A nanobody against tick BolA-like protein 3

The target was BolA-like protein 3 from ticks (Ixodoidea). The site was a surface of helices and adjoining loops, where hydrophobic side chains lay among charged and polar ones.

Target sequence: MSTMSRILTGFISRFQAFRFLSHEALETNGEKSLASILQQKFPEASNIQVKDISGGCGAMYEVYVQSSIFRNLPRVQQHRLVNEALKTEIQDMHGIRIATAVPDK

Starting nanobody (VHH) sequence: ELQLVESGGGLVQAGGSLTVSCAASGFTSKVLFEHWSRQAPGKERELVATIFSSGDAIYADTVKGRFTISRDNAKNTLYLQMNSLKPEDTAMYYCARIGSGSSTGLYWGQGTQVTVSG

Co-folded model of the target and the binder:
């Protein structure tokens, strides 16, 4: 298993475990807002996940976007598209971690 | 109310050139980026080119060096100049606009067909 696969798997697992612990407390308003923005701007995305990694303060987020529109793009350009889609929201953050993927055919 | 209308598609010989355009109307949000995507029969839709609000552009590896995306802000129109066309460029071409502000997402029109023969 590649280092990228292990990192992505760990990110998704932690996010899924966090959501499982409490339905009403799974997502902050910030997480919901970012996920909604990403879904609107990437309607082809097959998977979008957002996690506040700053203890709910909204200062740092991890985001994951899986979309077929990323096919034939280098990874850095896939990340640029996500970054530009969240350009206004990122200005209010200390940091963001972006992961992208292309779904299997 | 909100409309993106693609035009300029047609039949062209391999090695030829064609420009497709996308006229936008009814939009009030600031534009973050615009892109062209394409879909051939039996294939998934793929991104072709993106132009950001800064004026920077990015391209899919399959069209880099042959296609140029540009925007005329006065006409609110997006263009894709396609040179050195190949049969594998045959597809329905769609423009899209991604805006800032509340609830603005991705919009695209009905598409314009580009067919490359030879």
């Amino acid at each position: 298993m590649s280092t990228m696969s292990r990192i992505l798997t760990g990110f998704i697992s932690r996010f899924q475990a966090f959501r499982f612990l409490s339905h009403e407390a799974l997502e902050t308003n910030g997480e919901k807002s970012l996920a909604s923005i990403l879904q609107q701007k990437f309607p082809e995305a097959s998977n979008i996940q957002v996690k506040d990694i700053s203890g709910g303060c909204g200062a740092m987020y991890e985001v994951y976007v899986q979309s077929s529109i990323f096919r034939n793009l280098p990874r850095v350009q896939q990340h640029r598209l996500v970054n530009e889609a969240l350009k206004t929201e990122i200005q209010d953050m200390h940091g963001i971690r972006i992961a992208t993927a292309v779904p299997d055919k | 109310e909100l409309q993106l209308v693609e035009s300029g598609g047609g039949l062209v010989q391999a090695g030829g050139s064609l420009t497709v355009s996308c006229a936008a109307s009814g939009f009030t949000s600031k534009v973050l980026f615009e892109h062209w995507s394409r879909q051939a029969p039996g294939k998934e839709r793929e991104l072709v080119a993106t132009i950001f609000s800064s004026g920077d552009a990015i391209y899919a590896d399959t069209v880099k060096g042959r296609f140029t995306i540009s925007r005329d802000n006065a006409k609110n129109t997006l263009y894709l100049q396609m040179n050195s066309l190949k049969p594998e460029d045959t597809a329905m071409y769609y423009c899209a606009r991604i805006g800032s502000g509340s609830s603005t997402g991705l919009y695209w029109g009905q598409g314009t067909q580009v067919t490359v023969s030879g």

Residues are numbered sequentially along each chain, not by an antibody scheme. At the start, the binder's CDR1 and CDR2 covered the target helix bearing R80, L81, E84 and A85. CDR3 met target Q40, K41 and P43, while the framework reached target I69, R71, N72 and L73.

All structures and binding effects described here were computed, not measured. Each variant was made from and compared with the baseline, the best design up to that point. Substitutions always refer to the binder.

1. T50N+S102P+G105P raised predicted affinity. In CDR2, asparagine rested against target L81 as threonine had. In CDR3, P102 brushed target E89, where serine had lacked a steady partner, and P105 turned a glancing contact with target Q40 into packing. The framework also gained backbone hydrogen bonds to target S68 and I69. The prolines may have stiffened the loop, but no substitution was tested alone. All three entered the baseline.

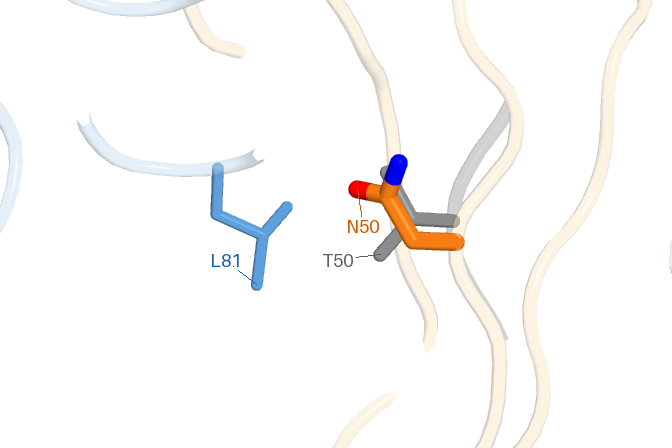
T50N beside target L81, with the old side chain gray, the new one orange and the target blue. In every panel, a dashed line is a polar contact in that particular model; the text goes by what most predictions agree on, which may be fewer bonds.

2. D56I+P102H+P105Y was predicted to impair binding severely. CDR2 residue D56 had formed a salt bridge with target R80, which isoleucine cannot make, and both new CDR3 prolines gave way to bulky aromatic residues. The variant could not be placed reliably on the target, so its contacts were unknown.

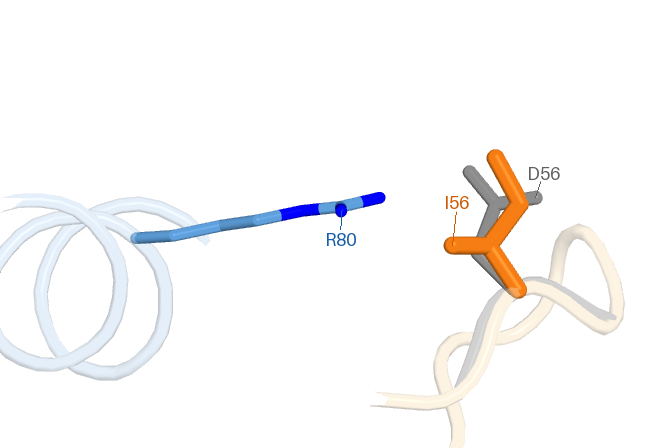
D56I near target R80, with the variant laid onto the baseline pose.

3. Y59H left predicted affinity about the same. Tyrosine and histidine alike only grazed target L73, suggesting that this CDR2 side chain contributed little to the interface. The baseline kept tyrosine.

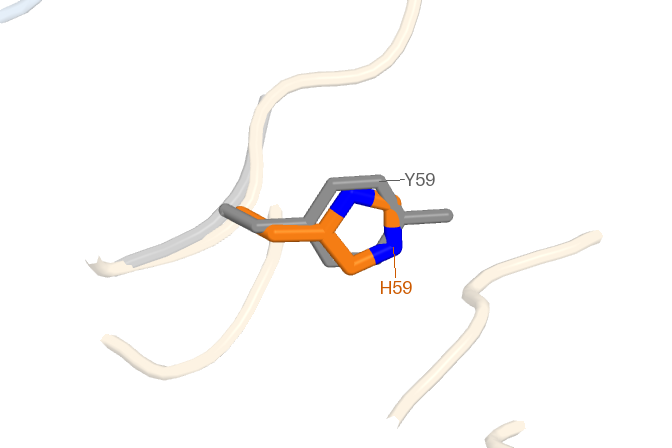
Y59H, with no target residue close enough to be drawn.

4. With F33Y+E34T+S54K, the modelled interface improved. In CDR1, tyrosine preserved the ring's packing against target L81, E84 and A85 and added a hydrogen bond to the L81 backbone. Binder I98 also came to rest on target A85. Position 34 had no steady contact before or after, and CDR2 position 54 lost a faint one with target R80. The added hydroxyl was a plausible, though unisolated, source of the gain. All three substitutions were carried forward.

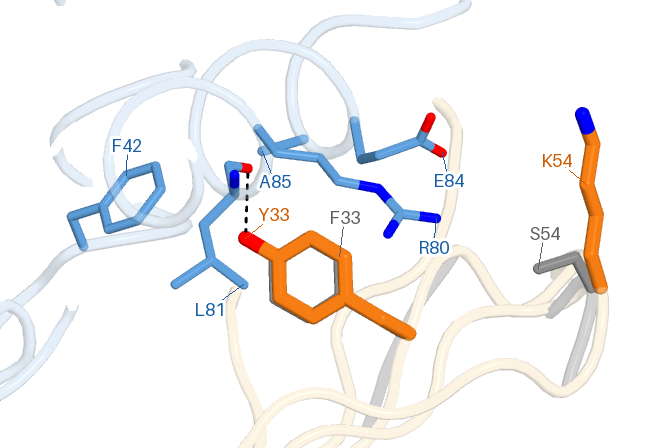
F33Y and S54K with target F42, R80, L81, E84 and A85.

5. Predicted affinity for F52Q+S103F+P105Y was far lower. The CDR2 ring of F52 had lain across target R80, L81 and E84, while in CDR3, S103 had skimmed target Q40 and P105 had packed against it. No dependable pose emerged, leaving loss of the ring and crowding of the loop as possible causes.

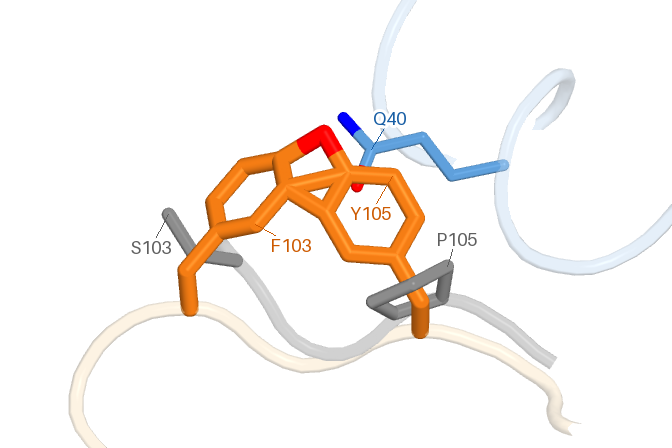
P105Y and S103F near target Q40, with the variant laid onto the baseline pose.

6. F52Q+T104D+P105S made the modelled interface deteriorate sharply. The binder took a different pose, in which Q52 left the target helix and hydrogen-bonded to the backbone of target N72. Position 104 lost its light contacts with target Q40 and K41, and position 105 left Q40 to graze target L81 and E84. The new hydrogen bond thus came with the loss of established packing.

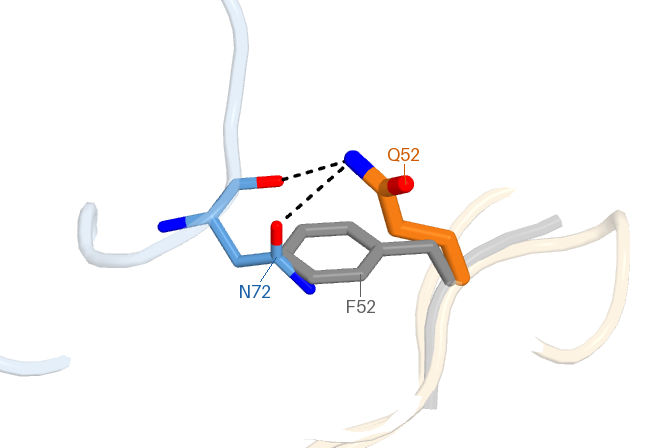
F52Q beside target N72, with the old binder laid onto the new pose.

7. Y33L+G101R+L106A gave much lower predicted affinity. L33 kept none of tyrosine's steady contacts, and neighboring L32 lost target A85 and K87. In CDR3, R101 found no partner where glycine had brushed target K41, T88 and E89, and position 106 lost its backbone hydrogen bond with target Q40. New bonds from binder S53 to target E84 and K87 did not compensate. This variant alone could not apportion the damage.

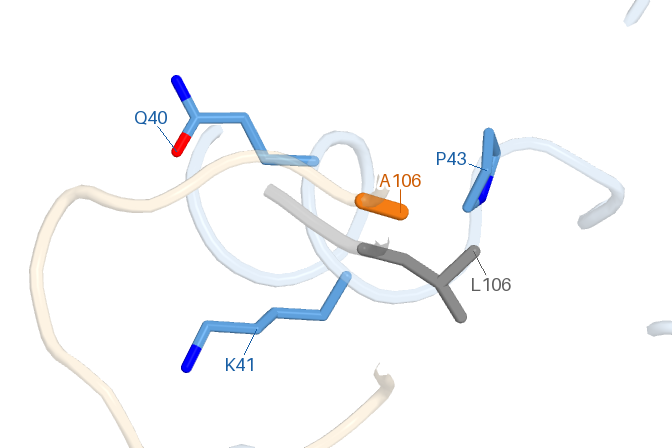
L106A with target Q40, K41 and P43.

8. Y33I+F52L+G99E was predicted to impair binding greatly. Aliphatic side chains replaced both rings that had covered target L81 and E84. In CDR3, glutamate replaced a glycine whose flexibility may have helped its backbone bond to target K41. Without a trustworthy pose, the new contacts could not be assessed.

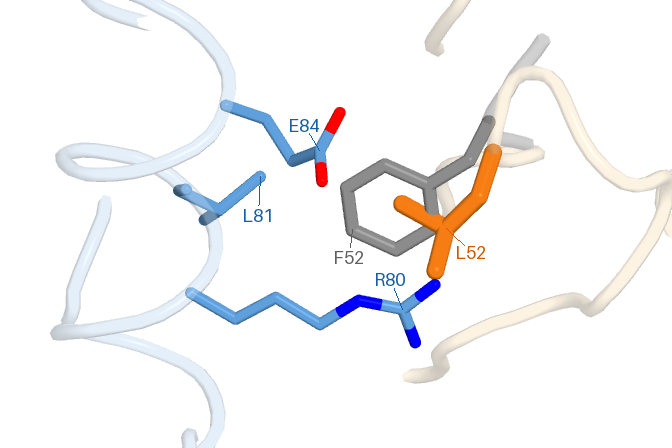
F52L near target R80, L81 and E84, with the variant laid onto the baseline pose.

9. L106A alone gave higher predicted affinity and joined the baseline. Alanine retained the backbone hydrogen bond with target Q40 and the packing against K41 and P43, so leucine's bulk appeared unnecessary. Binder T104 gained a backbone bond to target K41, perhaps because CDR3 could settle more closely. The gain came even though binder R45 lost its salt bridge with target E44 and binder W108 left target P43.

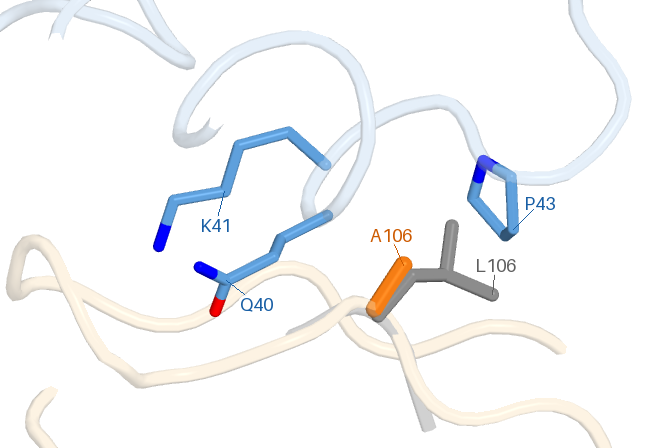
L106A beside target Q40, K41 and P43.

10. Y33W lowered predicted affinity. The larger ring still covered target L81, E84 and A85 and also reached F42, but the hydrogen bond to the L81 backbone disappeared. Binder L32 and I98 both lost their packing on target A85. Despite new contacts around CDR3, tryptophan seemed to fit among its neighbors less well than tyrosine.

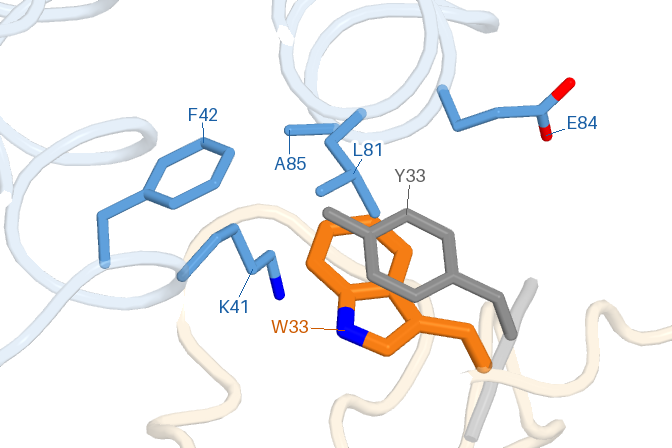
Y33W with target K41, F42, L81, E84 and A85.

11. S100E made no appreciable difference to predicted affinity and was not retained. Serine at this CDR3 position had lightly touched target K41 and T88, whereas glutamate hydrogen-bonded to T88. The cost of drawing a carboxylate out of water may have offset that bond.

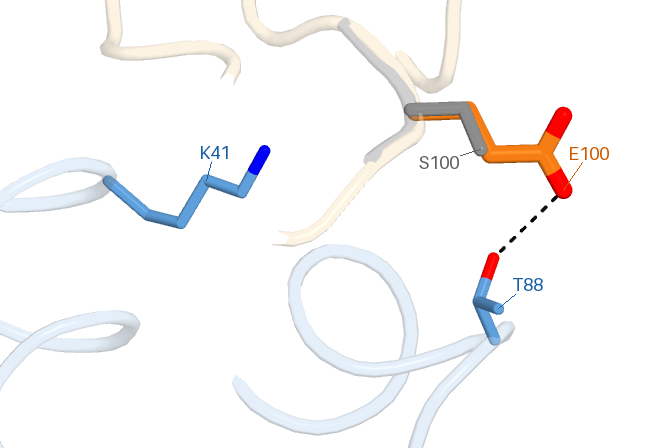
S100E with target K41 and T88.

12. With Y33F+N50W+I58Y, the modelled interface deteriorated markedly. F33 kept the ring contacts but lacked the hydrogen bond to target L81. In CDR2, W50 met L81 as asparagine had, while Y58 held target Q77 but lost L81. Framework residues L47 and T62 lost, respectively, a backbone bond with target I69 and packing on target N72. The two larger side chains may have wedged the framework away.

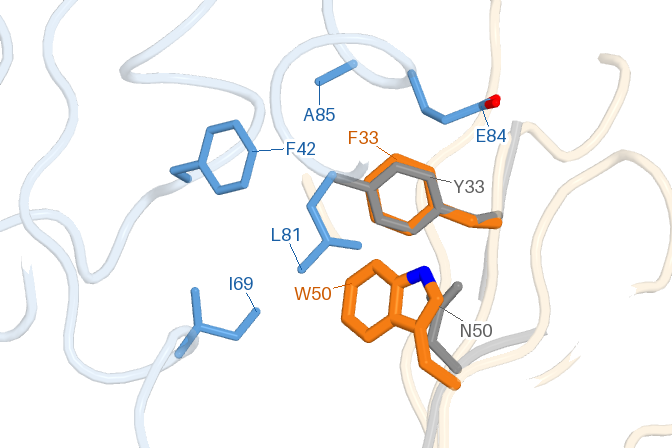
Y33F and N50W with target F42, I69, L81, E84 and A85.

13. Y33L by itself produced far lower predicted affinity. Leucine made no lasting contact where tyrosine had held target L81, E84 and A85. The pose shifted, bringing binder L47 onto target L81 and taking binder L32 off target A85 and K87. Hydrophobicity alone was apparently insufficient at position 33, and this substitution could have accounted for much of the loss in variant 7.

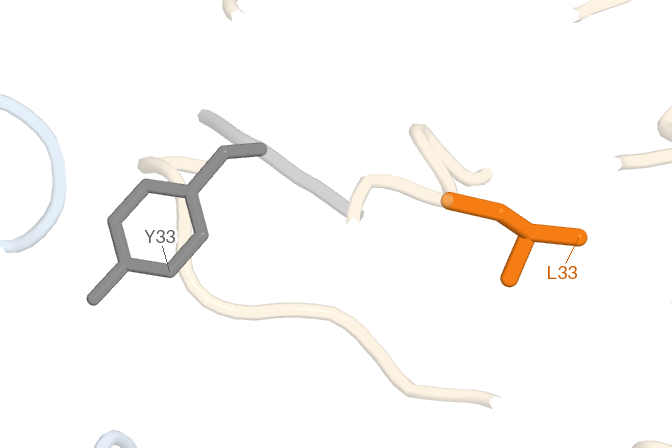
Y33L, with the old binder laid onto the new pose and no target residue near enough to be drawn.

14. F52E+P102K+S103Q was predicted to impair binding heavily. E52 formed a salt bridge with target R80, but gave up packing on L81 and put a negative charge beside target E84. Binder Y33 also lost its hold on L81. K102 still lay against target I37 but lacked proline's backbone bond to Q40, and Q103 had no steady partner. Charge repulsion and lost packing probably outweighed the new ion pair.

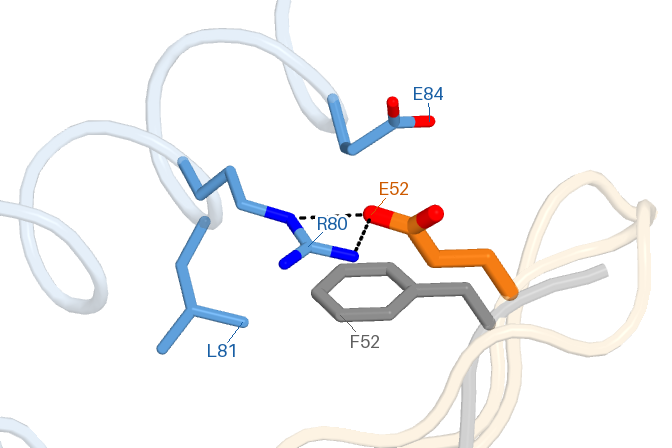
F52E with target R80, L81 and E84.

15. For Y33F+S100T+A106L, predicted affinity was lower. F33 again packed on the helix without bonding to target L81, and T100 merely brushed target K41. L106 made the same contacts as alanine, but binder T104 lost its backbone bond to K41, while binder R45 regained its salt bridge with target E44. The result was consistent with the earlier gains from Y33 and A106, without separating them.

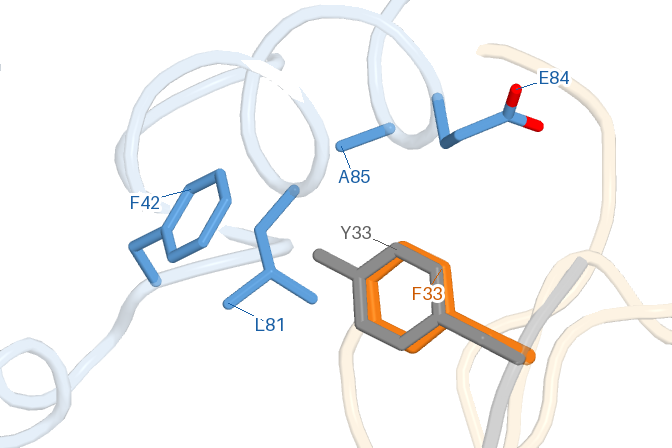
Y33F with target F42, L81, E84 and A85.

16. Y33G+N50W+A106S caused a large deterioration of the modelled interface. Glycine lost every steady contact the tyrosine had made, and W50, though reaching target E84 as well as L81, did not make up for it. S106 only skimmed target Q40 and K41, without alanine's backbone bond. Binder L32 and L47 lost contacts too, so the disruption spanned CDR1, CDR3 and the framework.

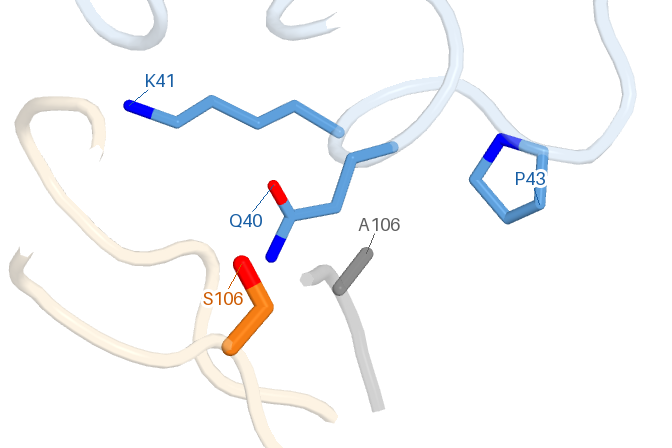
A106S with target Q40, K41 and P43.

17. N50Y+F52D+I98M sharply lowered predicted affinity. Like glutamate before it, D52 paired with target R80 but sat near the like charge of E84 and left L81. Y50 added a hydrogen bond to the backbone of target Q77, and CDR3 position 98 moved from target A85 to K41. Binder Y33 lost its bond to L81, and binder I58 its packing there. Added polar contacts seemed a poor exchange for coverage of that leucine.

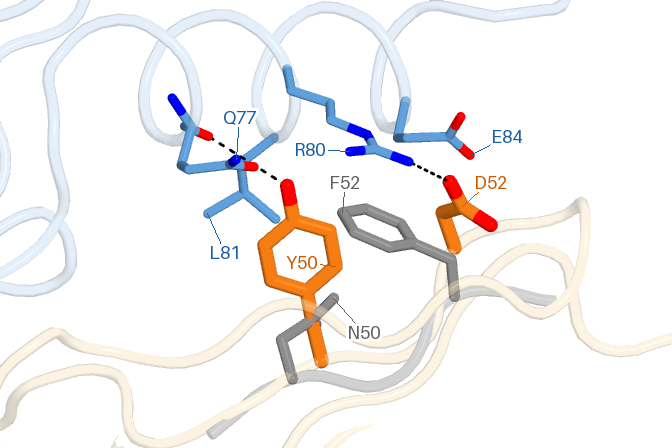
F52D and N50Y with target Q77, R80, L81 and E84.

18. L32V+S103G+T104F was predicted to leave binding essentially unchanged and was not adopted. In CDR1, valine rested on target E84 instead of A85 and K87. G103 gained a backbone hydrogen bond to target Q40, and F104 kept the one to K41. Bonding through the main chain may explain why position 104 accepted so different a side chain.

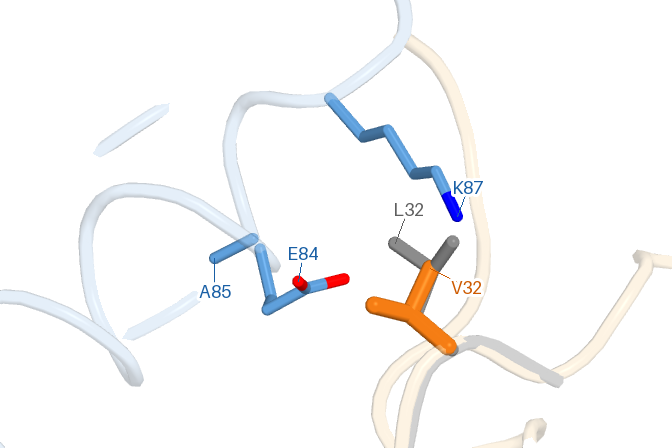
L32V with target E84, A85 and K87.

19. With N50T+S103T+A106T, predicted affinity stayed about level, and the baseline stood. T50 packed on target L81 as asparagine had, and T103, like serine, scarcely met target Q40. T106 preserved alanine's contacts and added a hydrogen bond to the backbone of target K41. Barring effects that cancelled, these positions appeared to tolerate exchanges among small side chains.

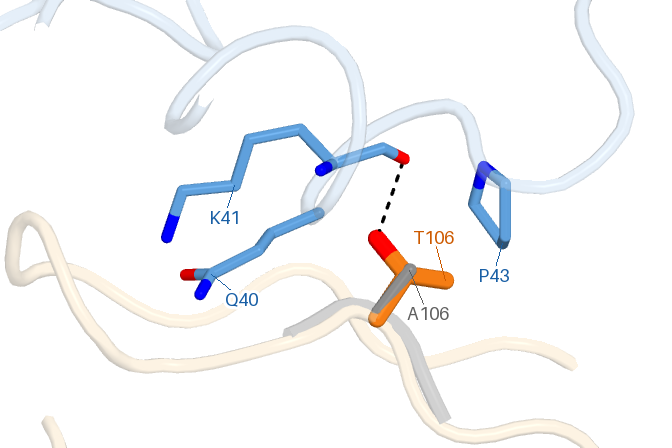
A106T with target Q40, K41 and P43.

The best design was variant 9, which carried F33Y+E34T+T50N+S54K+S102P+G105P+L106A. Its predicted affinity was far higher than that of the starting nanobody, and its interface was modelled with confidence.

Final sequence: ELQLVESGGGLVQAGGSLTVSCAASGFTSKVLYTHWSRQAPGKERELVANIFSKGDAIYADTVKGRFTISRDNAKNTLYLQMNSLKPEDTAMYYCARIGSGPSTPAYWGQGTQVTVSG

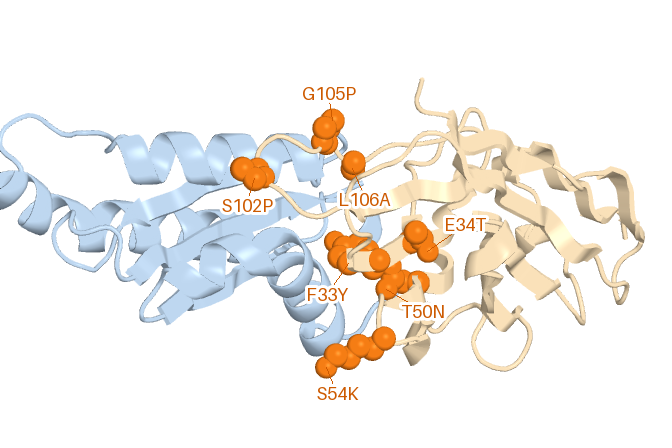
The final complex, with the target pale blue, the binder pale orange and side chains that differ from the start as orange spheres.

The predictions favored a binder that enclosed target L81 and its helix with Y33, F52, I58 and a compact residue, asparagine or threonine, at position 50. The evidence was clearest at position 33, where tyrosine supplied both a flat ring and a hydrogen bond: tryptophan lowered predicted affinity, and leucine lowered it greatly. Every variant that replaced F52 or put an aromatic residue at 50 fared far worse, although each carried other substitutions. Acids at 52 appeared particularly ill suited, because reaching target R80 also meant approaching target E84, and binder D56 already provided that salt bridge.

At target Q40 and K41, the predictions favored backbone hydrogen bonds from a CDR3 with a small residue at 106, alanine rather than leucine. Prolines at 102 and 105 belonged to the favored loop, though neither was tested alone. Framework residues 44 to 47 and 60 to 62 completed the interface along target S68 to L73. The changes to avoid were those that uncovered target L81 or disturbed these backbone contacts, even when they offered a new hydrogen bond or salt bridge.